# Designing a nanobody against an ABM domain-containing protein

The target is an ABM domain-containing protein from Actinomycetes.

Target sequence: MITVLARLTSRPGEHESLLAVLTAYADHVKTERGTVVFQLFTEPESPRTVVAFEVYADQEALDEHSRSQQRVELGRHLEELVESASLSWLEPLAGHGLPITSPR

Starting nanobody: QVQLVESVGGLVQPGDSLRLSCAASGPPLPPDSLAWFRQVPGKEREFVSHIKDDGDIKYADSVEGRFTISRDSAKRTVYLQMNTLAPEDTAAYYCAASFWFFISSKNAKTYQSWGQGTLVTVSS

Backbone model:
Amino acid sequence: MITVLARLTSRPGEHESLLAVLTAYADHVKTERGTVVFQLFTEPESPRTVVAFEVYADQEALDEHSRSQQRVELGRHLEELVESASLSWLEPLAGHGLPITSPR
Amino acid sequence: QVQLVESVGGLVQPGDSLRLSCAASGPPLPPDSLAWFRQVPGKEREFVSHIKDDGDIKYADSVEGRFTISRDSAKRTVYLQMNTLAPEDTAAYYCAASFWFFISSKNAKTYQSWGQGTLVTVSS
């Protein structure tokens, strides 16, 4: 499984638009077979930031997600809305409550 | 992490050409976008050029027509062909990579990964 943690910070005045765009995108992701987890969070102490926790079943799932028309359209919106972003590639270690396990 | 391939000459003459390269490795996917920035000591990092996954290319006005950005077929290595170099092109050149959820732009803060930089000096 491939695990990503992303943090997207909106430009001032754009945080509601960022939430709306990401929330609509998350609804689309429910239809993606290989997307195991796509969870959005807000940070009370960083009100312009949205955190995305993402798990893809394998490389093919990740490739399909990245090339989807909805993802391309999202990227165009984000260019106008996002001030800064960070991304971490994570390896599963241990846990409870998520359908993620050690890498194969 | 992005590695710079060895560049010919940190010191060149006005009018010379130089080609820079760096490769993005480690992530499961190629970057959405690859870019070059440059920095003169005491100034902010400045945008030079980017190339996006969909083929979109942009240049800073100061380099358009002289510099050419390209990427390899695997979309992990970016190149900057710098022609007609002038003393004002003297700077540390950095490659940058953007992944997932945003389109790279002239804003350095939208890039998640950076190379260590390479010096290009054009003599006066």
């Amino acid at each position: 499984m491939i695990t990503v943690l992303a943090r997207l910070t909106s430009r001032p005045g754009e945080h509601e638009s960022l939430l709306a765009v990401l929330t609509a995108y998350a609804d689309h992701v429910k239809t993606e077979r290989g997307t195991v987890v796509f969870q959005l969070f807000t940070e009370p102490e960083s009100p312009r930031t949205v955190v995305a926790f993402e798990v893809y079943a394998d490389q093919e799932a990740l490739d399909e997600h990245s090339r989807s028309q909805q993802r391309v359209e999202l990227g165009r919106h984000l260019e106008e809305l996002v001030e800064s972003a960070s991304l971490s590639w994570l390896e599963p270690l241990a846990g409870h409550g998520l359908p993620i396990t050690s890498p194969r | 992490q992005v590695q710079l391939v060895e560049s010919v000459g940190g010191l060149v003459q006005p009018g010379d050409s130089l080609r820079l390269s760096c490769a993005a490795s480690g992530p499961p996917l190629p970057p959405d976008s690859l870019a070059w920035f440059r920095q003169v000591p005491g100034k902010e990092r400045e945008f030079v050029s980017h190339i996006k996954d969909d083929g979109d290319i942009k240049y800073a006005d100061s380099v358009e027509g002289r510099f050419t950005i390209s990427r390899d077929s695997a979309k992990r290595t970016v190149y900057l062909q710098m022609n007609t170099l002038a003393p004002e092109d003297t700077a540390a050149y950095y490659c940058a990579a953007s992944f997932w959820f945003f389109i790279s732009s002239k804003n350095a803060k939208t890039y998640q990964s950076w190379g260590q930089g390479t010096l290009v000096t054009v003599s006066s």

The structures described here are models, and every effect on binding comes from calculation rather than experiment.

## The three CDR loops

Round 1 tries Asp32→Thr + Lys52→Arg + Lys109→Asn, one change in each CDR (numbered sequentially along the chain). The starting design cannot be placed reliably on the target, so the old residues have no known partners. The predicted effect is neutral. The variant is equally hard to place, and the start remains the baseline.

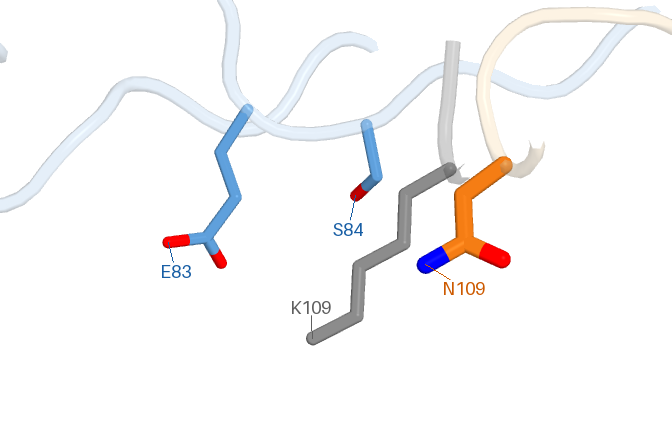
Lys109→Asn near target Glu83 and Ser84, with the old side chain in gray, the new one in orange and target residues in blue. These views use one predicted model apiece and draw its polar contacts as dashes; a bond that most other predictions lack is treated as absent in the text.

Round 2 makes Trp100→Tyr + Phe102→Arg in CDR3, again at positions without defined contacts. The calculation favors the pair, which becomes the baseline. A credible complex now emerges: Tyr100 lies against the target's strand residues Ala6, Leu8 and Leu87 and hydrogen-bonds to its Glu54, while Arg102 only grazes the target. Tyrosine plausibly suits a greasy patch with a polar edge, though the two changes share the credit.

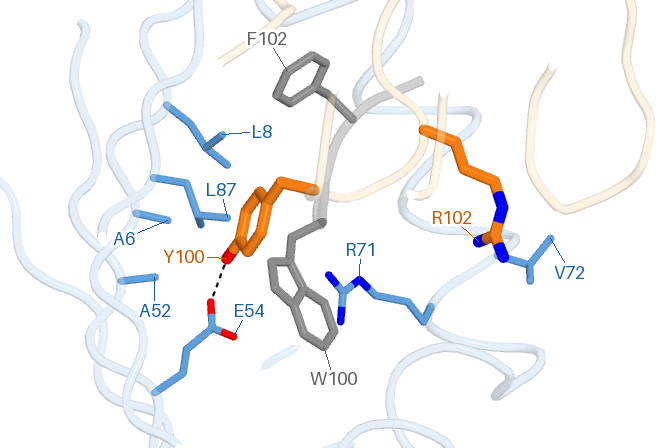
Trp100→Tyr + Phe102→Arg among target Ala6, Leu8, Glu54, Val72 and Leu87.

Round 3 combines Tyr100→Leu + Phe101→Arg + Lys109→Asn. Beside Tyr100 and its patch, Phe101 rests on target Tyr25, Arg71, Leu74 and Leu78, and Lys109 touches target Ser84 and pairs backbones with Ala85. The predicted effect is strongly negative, and the model no longer settles on a complex. Removing both rings and putting a charge among leucines probably undermines the hydrophobic center.

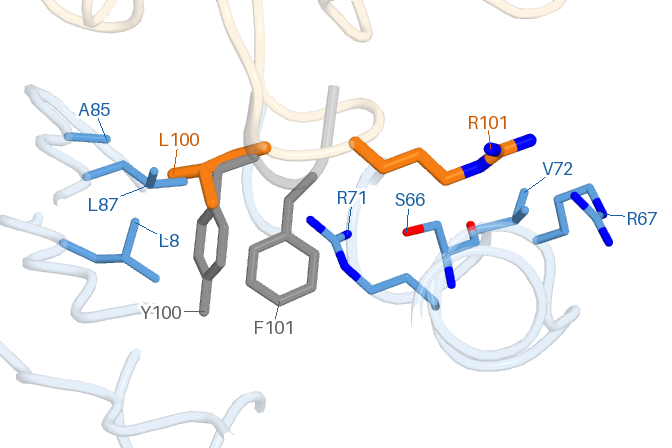
Tyr100→Leu + Phe101→Arg with target Leu8, Arg71, Ala85 and Leu87.

## CDR1 position 29

Round 4 tests Leu29→Tyr, where the leucine sits against the target's Leu62 and Trp89. The calculation is indifferent, so the baseline stays. Tyrosine meets the same two partners, and its extra bulk apparently adds nothing.

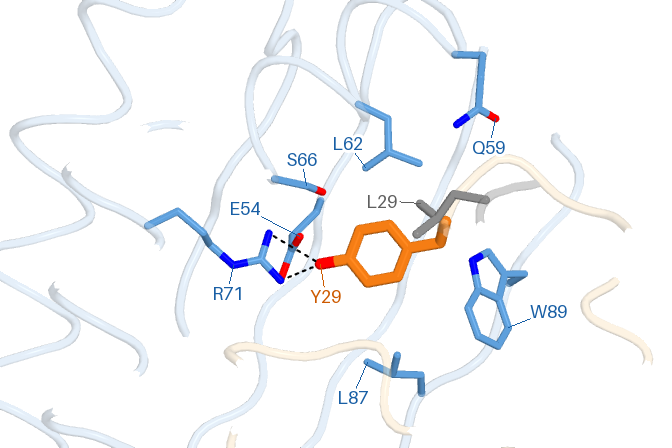
Leu29→Tyr beside target Leu62 and Trp89.

Round 5 replaces the same leucine, with the same partners, through Leu29→Trp. Again the predicted effect is neutral, and the change is dropped. Trp29 finds no lasting contact, and the binder's Tyr100 trades target Ala6 and Leu8 for Tyr56, His65 and the Arg71 backbone. The modelled interface seems able to rearrange at little cost.

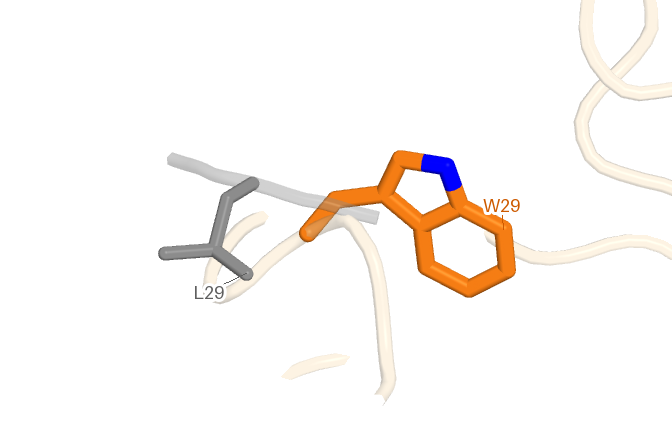
Leu29→Trp, with the old binder laid onto the new pose and no target residue close enough to draw.

## CDR3 and its CDR1 neighbors

Round 6 makes Tyr100→Asp, replacing the ring that contacts target Ala6, Leu8, Glu54 and Leu87. The calculation disfavors it, and the binder loses its defined placement. Aspartate is likely too small and polar to cover this patch, and it would bring a negative charge near the target's Glu54.

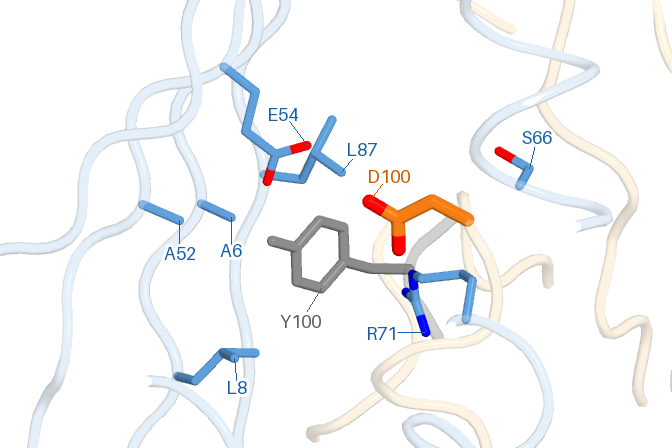
Tyr100→Asp with target Ala6, Leu8, Glu54 and Leu87.

Round 7 tries Arg102→Phe + Ser104→Lys + Lys109→Asn. Arg102 brushes target Ser66, Val72, Gly75 and Glu79, Ser104 brushes that same glutamate, and Lys109 lies along target Ser84 and Ala85. The predicted effect is negative, with no dependable complex. Restoring Phe102 may undo part of round 2, but any of the three could be responsible.

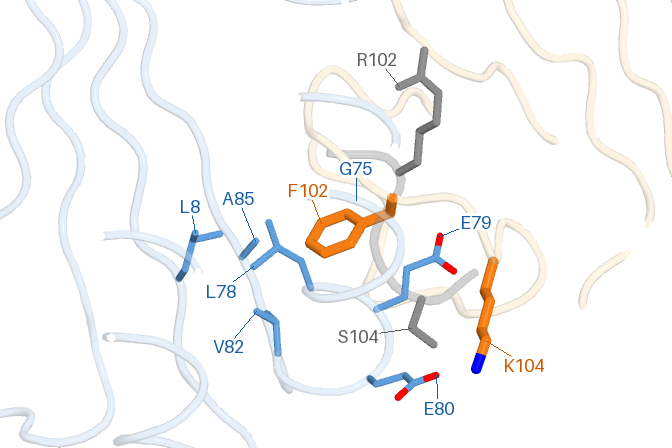
Arg102→Phe + Ser104→Lys near target Gly75, Leu78, Glu79 and Glu80.

Round 8 pairs Leu29→Phe + Tyr100→Phe. The leucine touches target Leu62 and Trp89, and the tyrosine's hydroxyl can bond to target Glu54. Predicted binding is essentially unchanged, and the baseline holds. Phe29 adds target Ile2 to its partners, while Phe100 covers target Val4, Ala6 and Leu87 without the hydrogen bond. This suggests that the ring at 100 matters more than the hydroxyl.

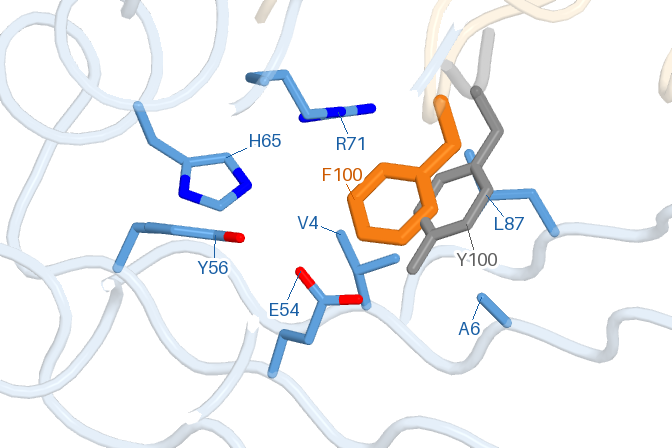
Tyr100→Phe among target Val4, Ala6, Glu54 and Leu87.

Round 9 introduces Leu29→Met + Tyr100→Gln + Arg102→Ile, altering the contact with target Leu62 and Trp89, the ring on the strands, and the light touch around target Val72. The set is disfavored by the calculation and cannot be docked reliably. Glutamine can hydrogen-bond but lacks a broad nonpolar face, so the missing ring is one reasonable suspect.

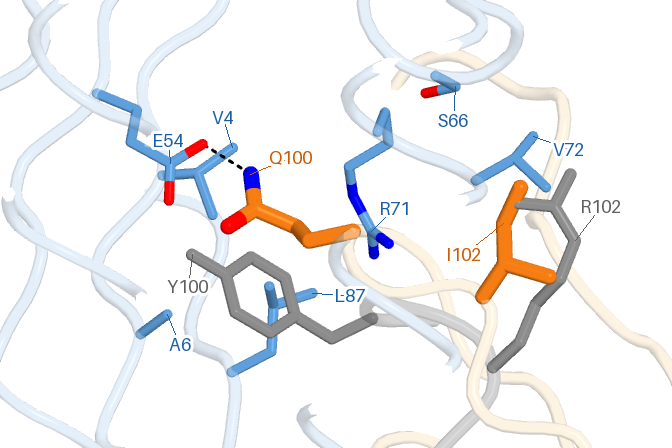
Tyr100→Gln + Arg102→Ile with target Ala6, Glu54, Val72 and Leu87.

Round 10 makes Arg102→Met + Ser105→Ala, at two residues that only skim the target, both near its Glu79. The predicted effect is negative, and the placement becomes uncertain. Such faint contacts do not explain the loss, although arginine might help through longer-range attraction to the glutamate.

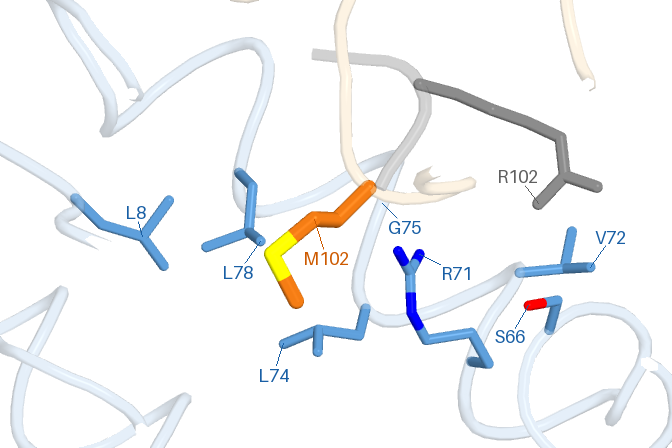
Arg102→Met near target Ser66, Val72 and Gly75.

Round 11 tries Pro28→Tyr + Tyr100→Phe + Thr110→Arg. Pro28 leans on target Trp89, Tyr100 occupies its strand patch, and Thr110 just reaches target Val82, Glu83 and Ala85. The predicted effect is positive, and all three enter the baseline.

Tyr28 spreads across target Ile2, Leu62 and Trp89, hydrogen-bonding to Glu91 and, through backbone, to Gln59. Phe100 contacts target Glu54 and Leu87, and Phe101 shifts onto the target's strands. Arg110 bonds to the backbone of target Glu79 and Val82, despite the like charge of target Arg11 nearby. Since Phe100 was part of a neutral pair earlier, the new contacts at 28 and 110 are the likelier source of the gain.

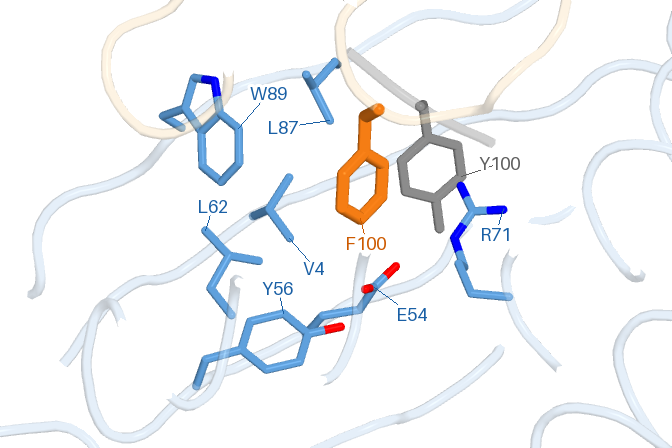
Tyr100→Phe with target Glu54, Arg71 and Leu87.

## The center of CDR3

Round 12 combines Leu29→Ile + Phe100→Leu + Phe101→Asn. Leu29 touches target Leu62, Ser66 and Trp89, Phe100 sits by target Glu54 and Leu87, and Phe101 covers target Ala6, Leu8 and Ala85 through Leu87. The calculation strongly disfavors the set and yields no trustworthy complex. As in round 3, both rings are gone, probably leaving too little nonpolar surface.

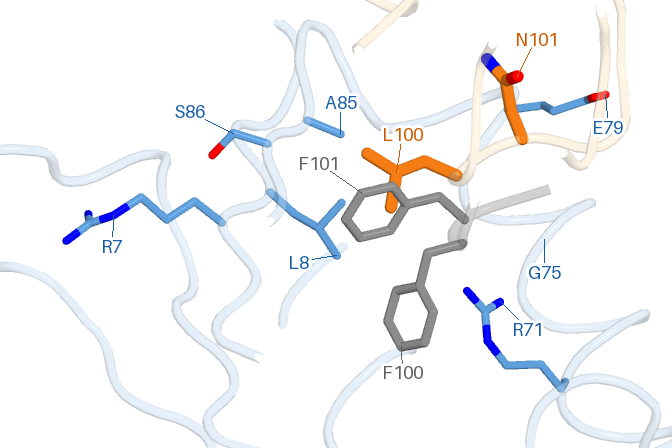
Phe100→Leu + Phe101→Asn, laid onto the earlier design's pose, with target Leu8, Arg71, Ala85 and Ser86.

Round 13 makes Phe101→Ile + Arg102→Lys. Phe101 covers the strands as before, and Arg102 now touches target Val72 and bonds to the Ser66 backbone. The predicted effect is sharply negative, with no clear placement. Hydrophobicity and charge are both preserved, so shape probably matters: that of the flat ring, the guanidinium group, or both.

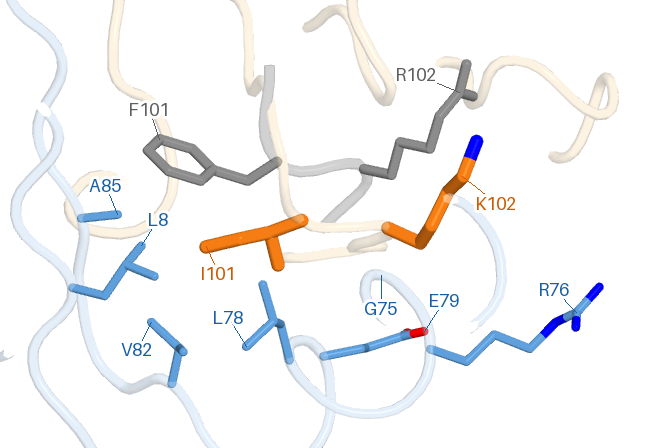
Phe101→Ile + Arg102→Lys near target Leu8, Leu78, Glu79 and Ala85.

## CDR1 position 28 and CDR3 positions 101 to 104

Round 14 tests Tyr28→Ile + Ser104→Asp. Tyr28 has its broad contact around target Trp89, and Ser104 makes a backbone hydrogen bond with target Glu79. The predicted effect is negligible, so neither change is kept. The binder shifts: Ile28 retains only the backbone bond to target Gln59, and Asp104 has no steady partner. New contacts from Pro27 to target Ile2 and from Pro30 to target Ser66 may compensate.

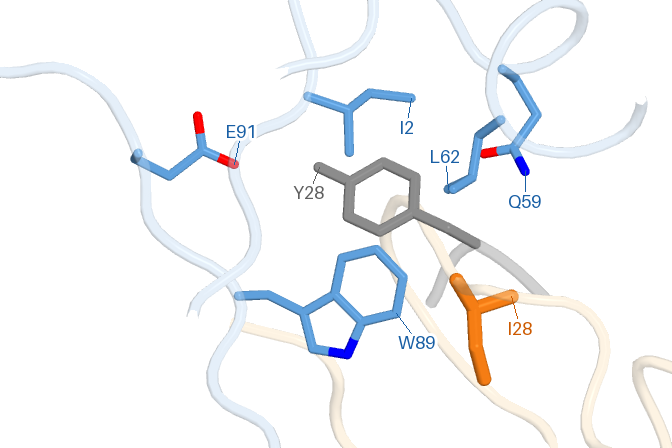
Tyr28→Ile with target Ile2, Gln59, Leu62, Trp89 and Glu91.

Round 15 tries Tyr28→Asn + Ile103→Glu, replacing the same tyrosine and an isoleucine that lies against target Leu78, Glu79 and Val82. This pair is favored by the calculation and becomes the baseline. Asn28 keeps just the bond to target Gln59, and Glu103 rests against target Glu79 with a backbone hydrogen bond. Elsewhere, the binder's Gln1 bonds to the backbone of target Trp89, and its Asp32 forms a salt bridge with target Arg71. Glutamate beside glutamate is no obvious match, so the benefit may come from how the loops settle.

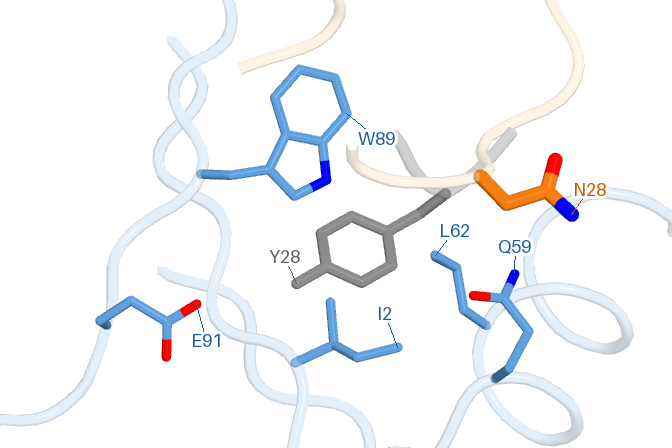
Tyr28→Asn with target Gln59, Leu62, Trp89 and Glu91.

Round 16 makes Ser104→Arg, where the serine only brushes target Glu79. The predicted effect is positive, and the baseline takes the arginine. It forms a salt bridge with target Glu80 and bonds to the Glu79 backbone. These may outweigh the nearness of target Arg11 and the loss of the Asp32 salt bridge.

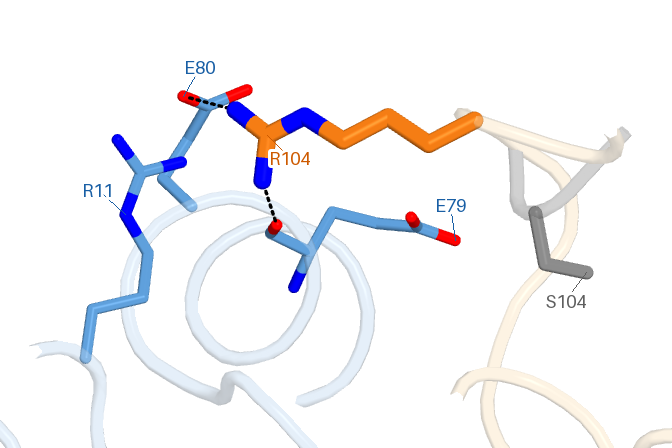
Ser104→Arg near target Arg11, Glu79 and Glu80.

Round 17 follows with Arg104→Tyr, replacing the side chain that bonds to target Glu79 and Glu80 and sits near Arg11. The calculation favors this change, and it is carried forward. Tyr104 has no persistent target contact, but the binder's Asn107 now bonds to the backbone of target Glu83, and Lys109 regains its hold on target Ser84 and Ala85. The gain looks indirect, perhaps reflecting a better-seated loop and less charge near the target's Arg11.

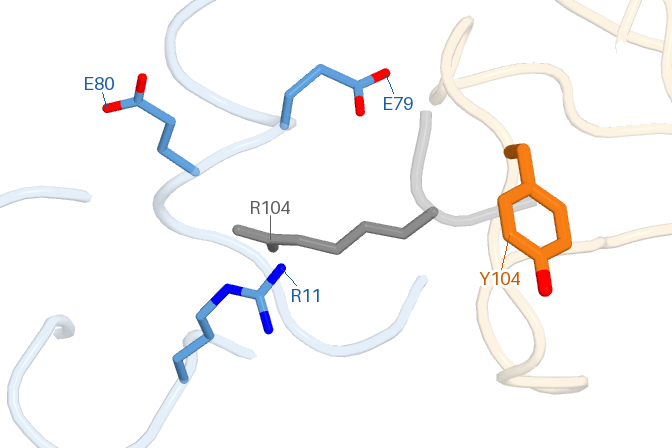
Arg104→Tyr near target Arg11, Glu79 and Glu80.

Round 18 tests Phe101→Arg, where the ring now nestles among target Leu78, Glu79, Val82 and Ala85. The predicted effect is strongly negative, and no reliable complex remains. This single change isolates the importance of Phe101. A flexible, charged side chain seems unable to fill this largely nonpolar site, even with the target's Glu79 close by.

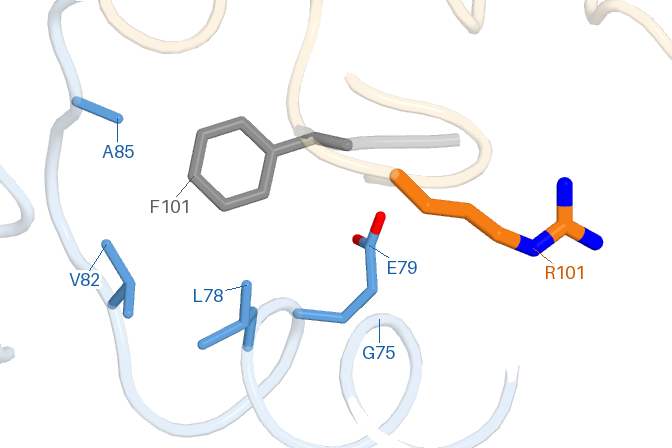
Phe101→Arg, laid onto the earlier design's pose, with target Leu78, Glu79, Val82 and Ala85.

## The whole interface

The best design comes from round 17 and carries Pro28→Asn + Trp100→Phe + Phe102→Arg + Ile103→Glu + Ser104→Tyr + Thr110→Arg. The calculation favors it far above the start and models its interface with confidence.

Final nanobody: QVQLVESVGGLVQPGDSLRLSCAASGPNLPPDSLAWFRQVPGKEREFVSHIKDDGDIKYADSVEGRFTISRDSAKRTVYLQMNTLAPEDTAAYYCAASFFFREYSKNAKRYQSWGQGTLVTVSS

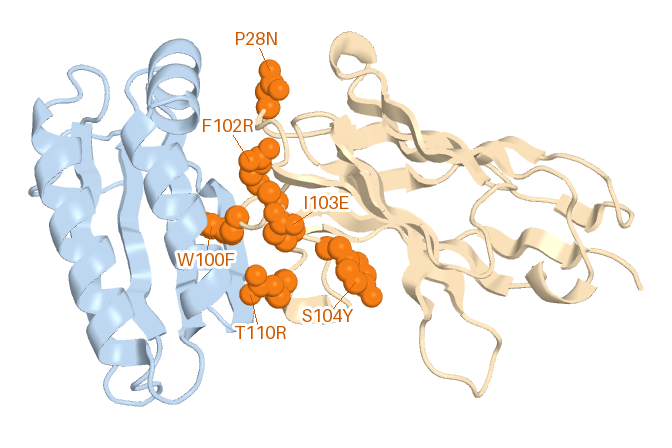
The final complex, with the target in pale blue, the binder in pale orange and side chains that differ from the start as orange spheres.

The predictions favor two aromatic rings at the center of CDR3: phenylalanine or tyrosine at 100, over target Ala6, Leu8 and Leu87, and phenylalanine at 101, against target Leu78, Val82 and Ala85. Around them, they favor hydrogen bonds along the target's stretch from Glu79 to Ala85, supplied by the binder's Arg102, Glu103, Asn107, Lys109, Arg110 and Gln112. Arg110 also forms a salt bridge with target Glu79. Tyrosine is preferred at 104, apparently for indirect reasons.

On the other flank, the binder's Val2, Pro27 and Leu29 cover target Trp89, and larger side chains at 29 bring no predicted gain. The clearest things to avoid are aspartate at 100 and arginine at 101. More broadly, the calculation disfavors every variant that gives up either ring or replaces Arg102, although most of those carry other changes too.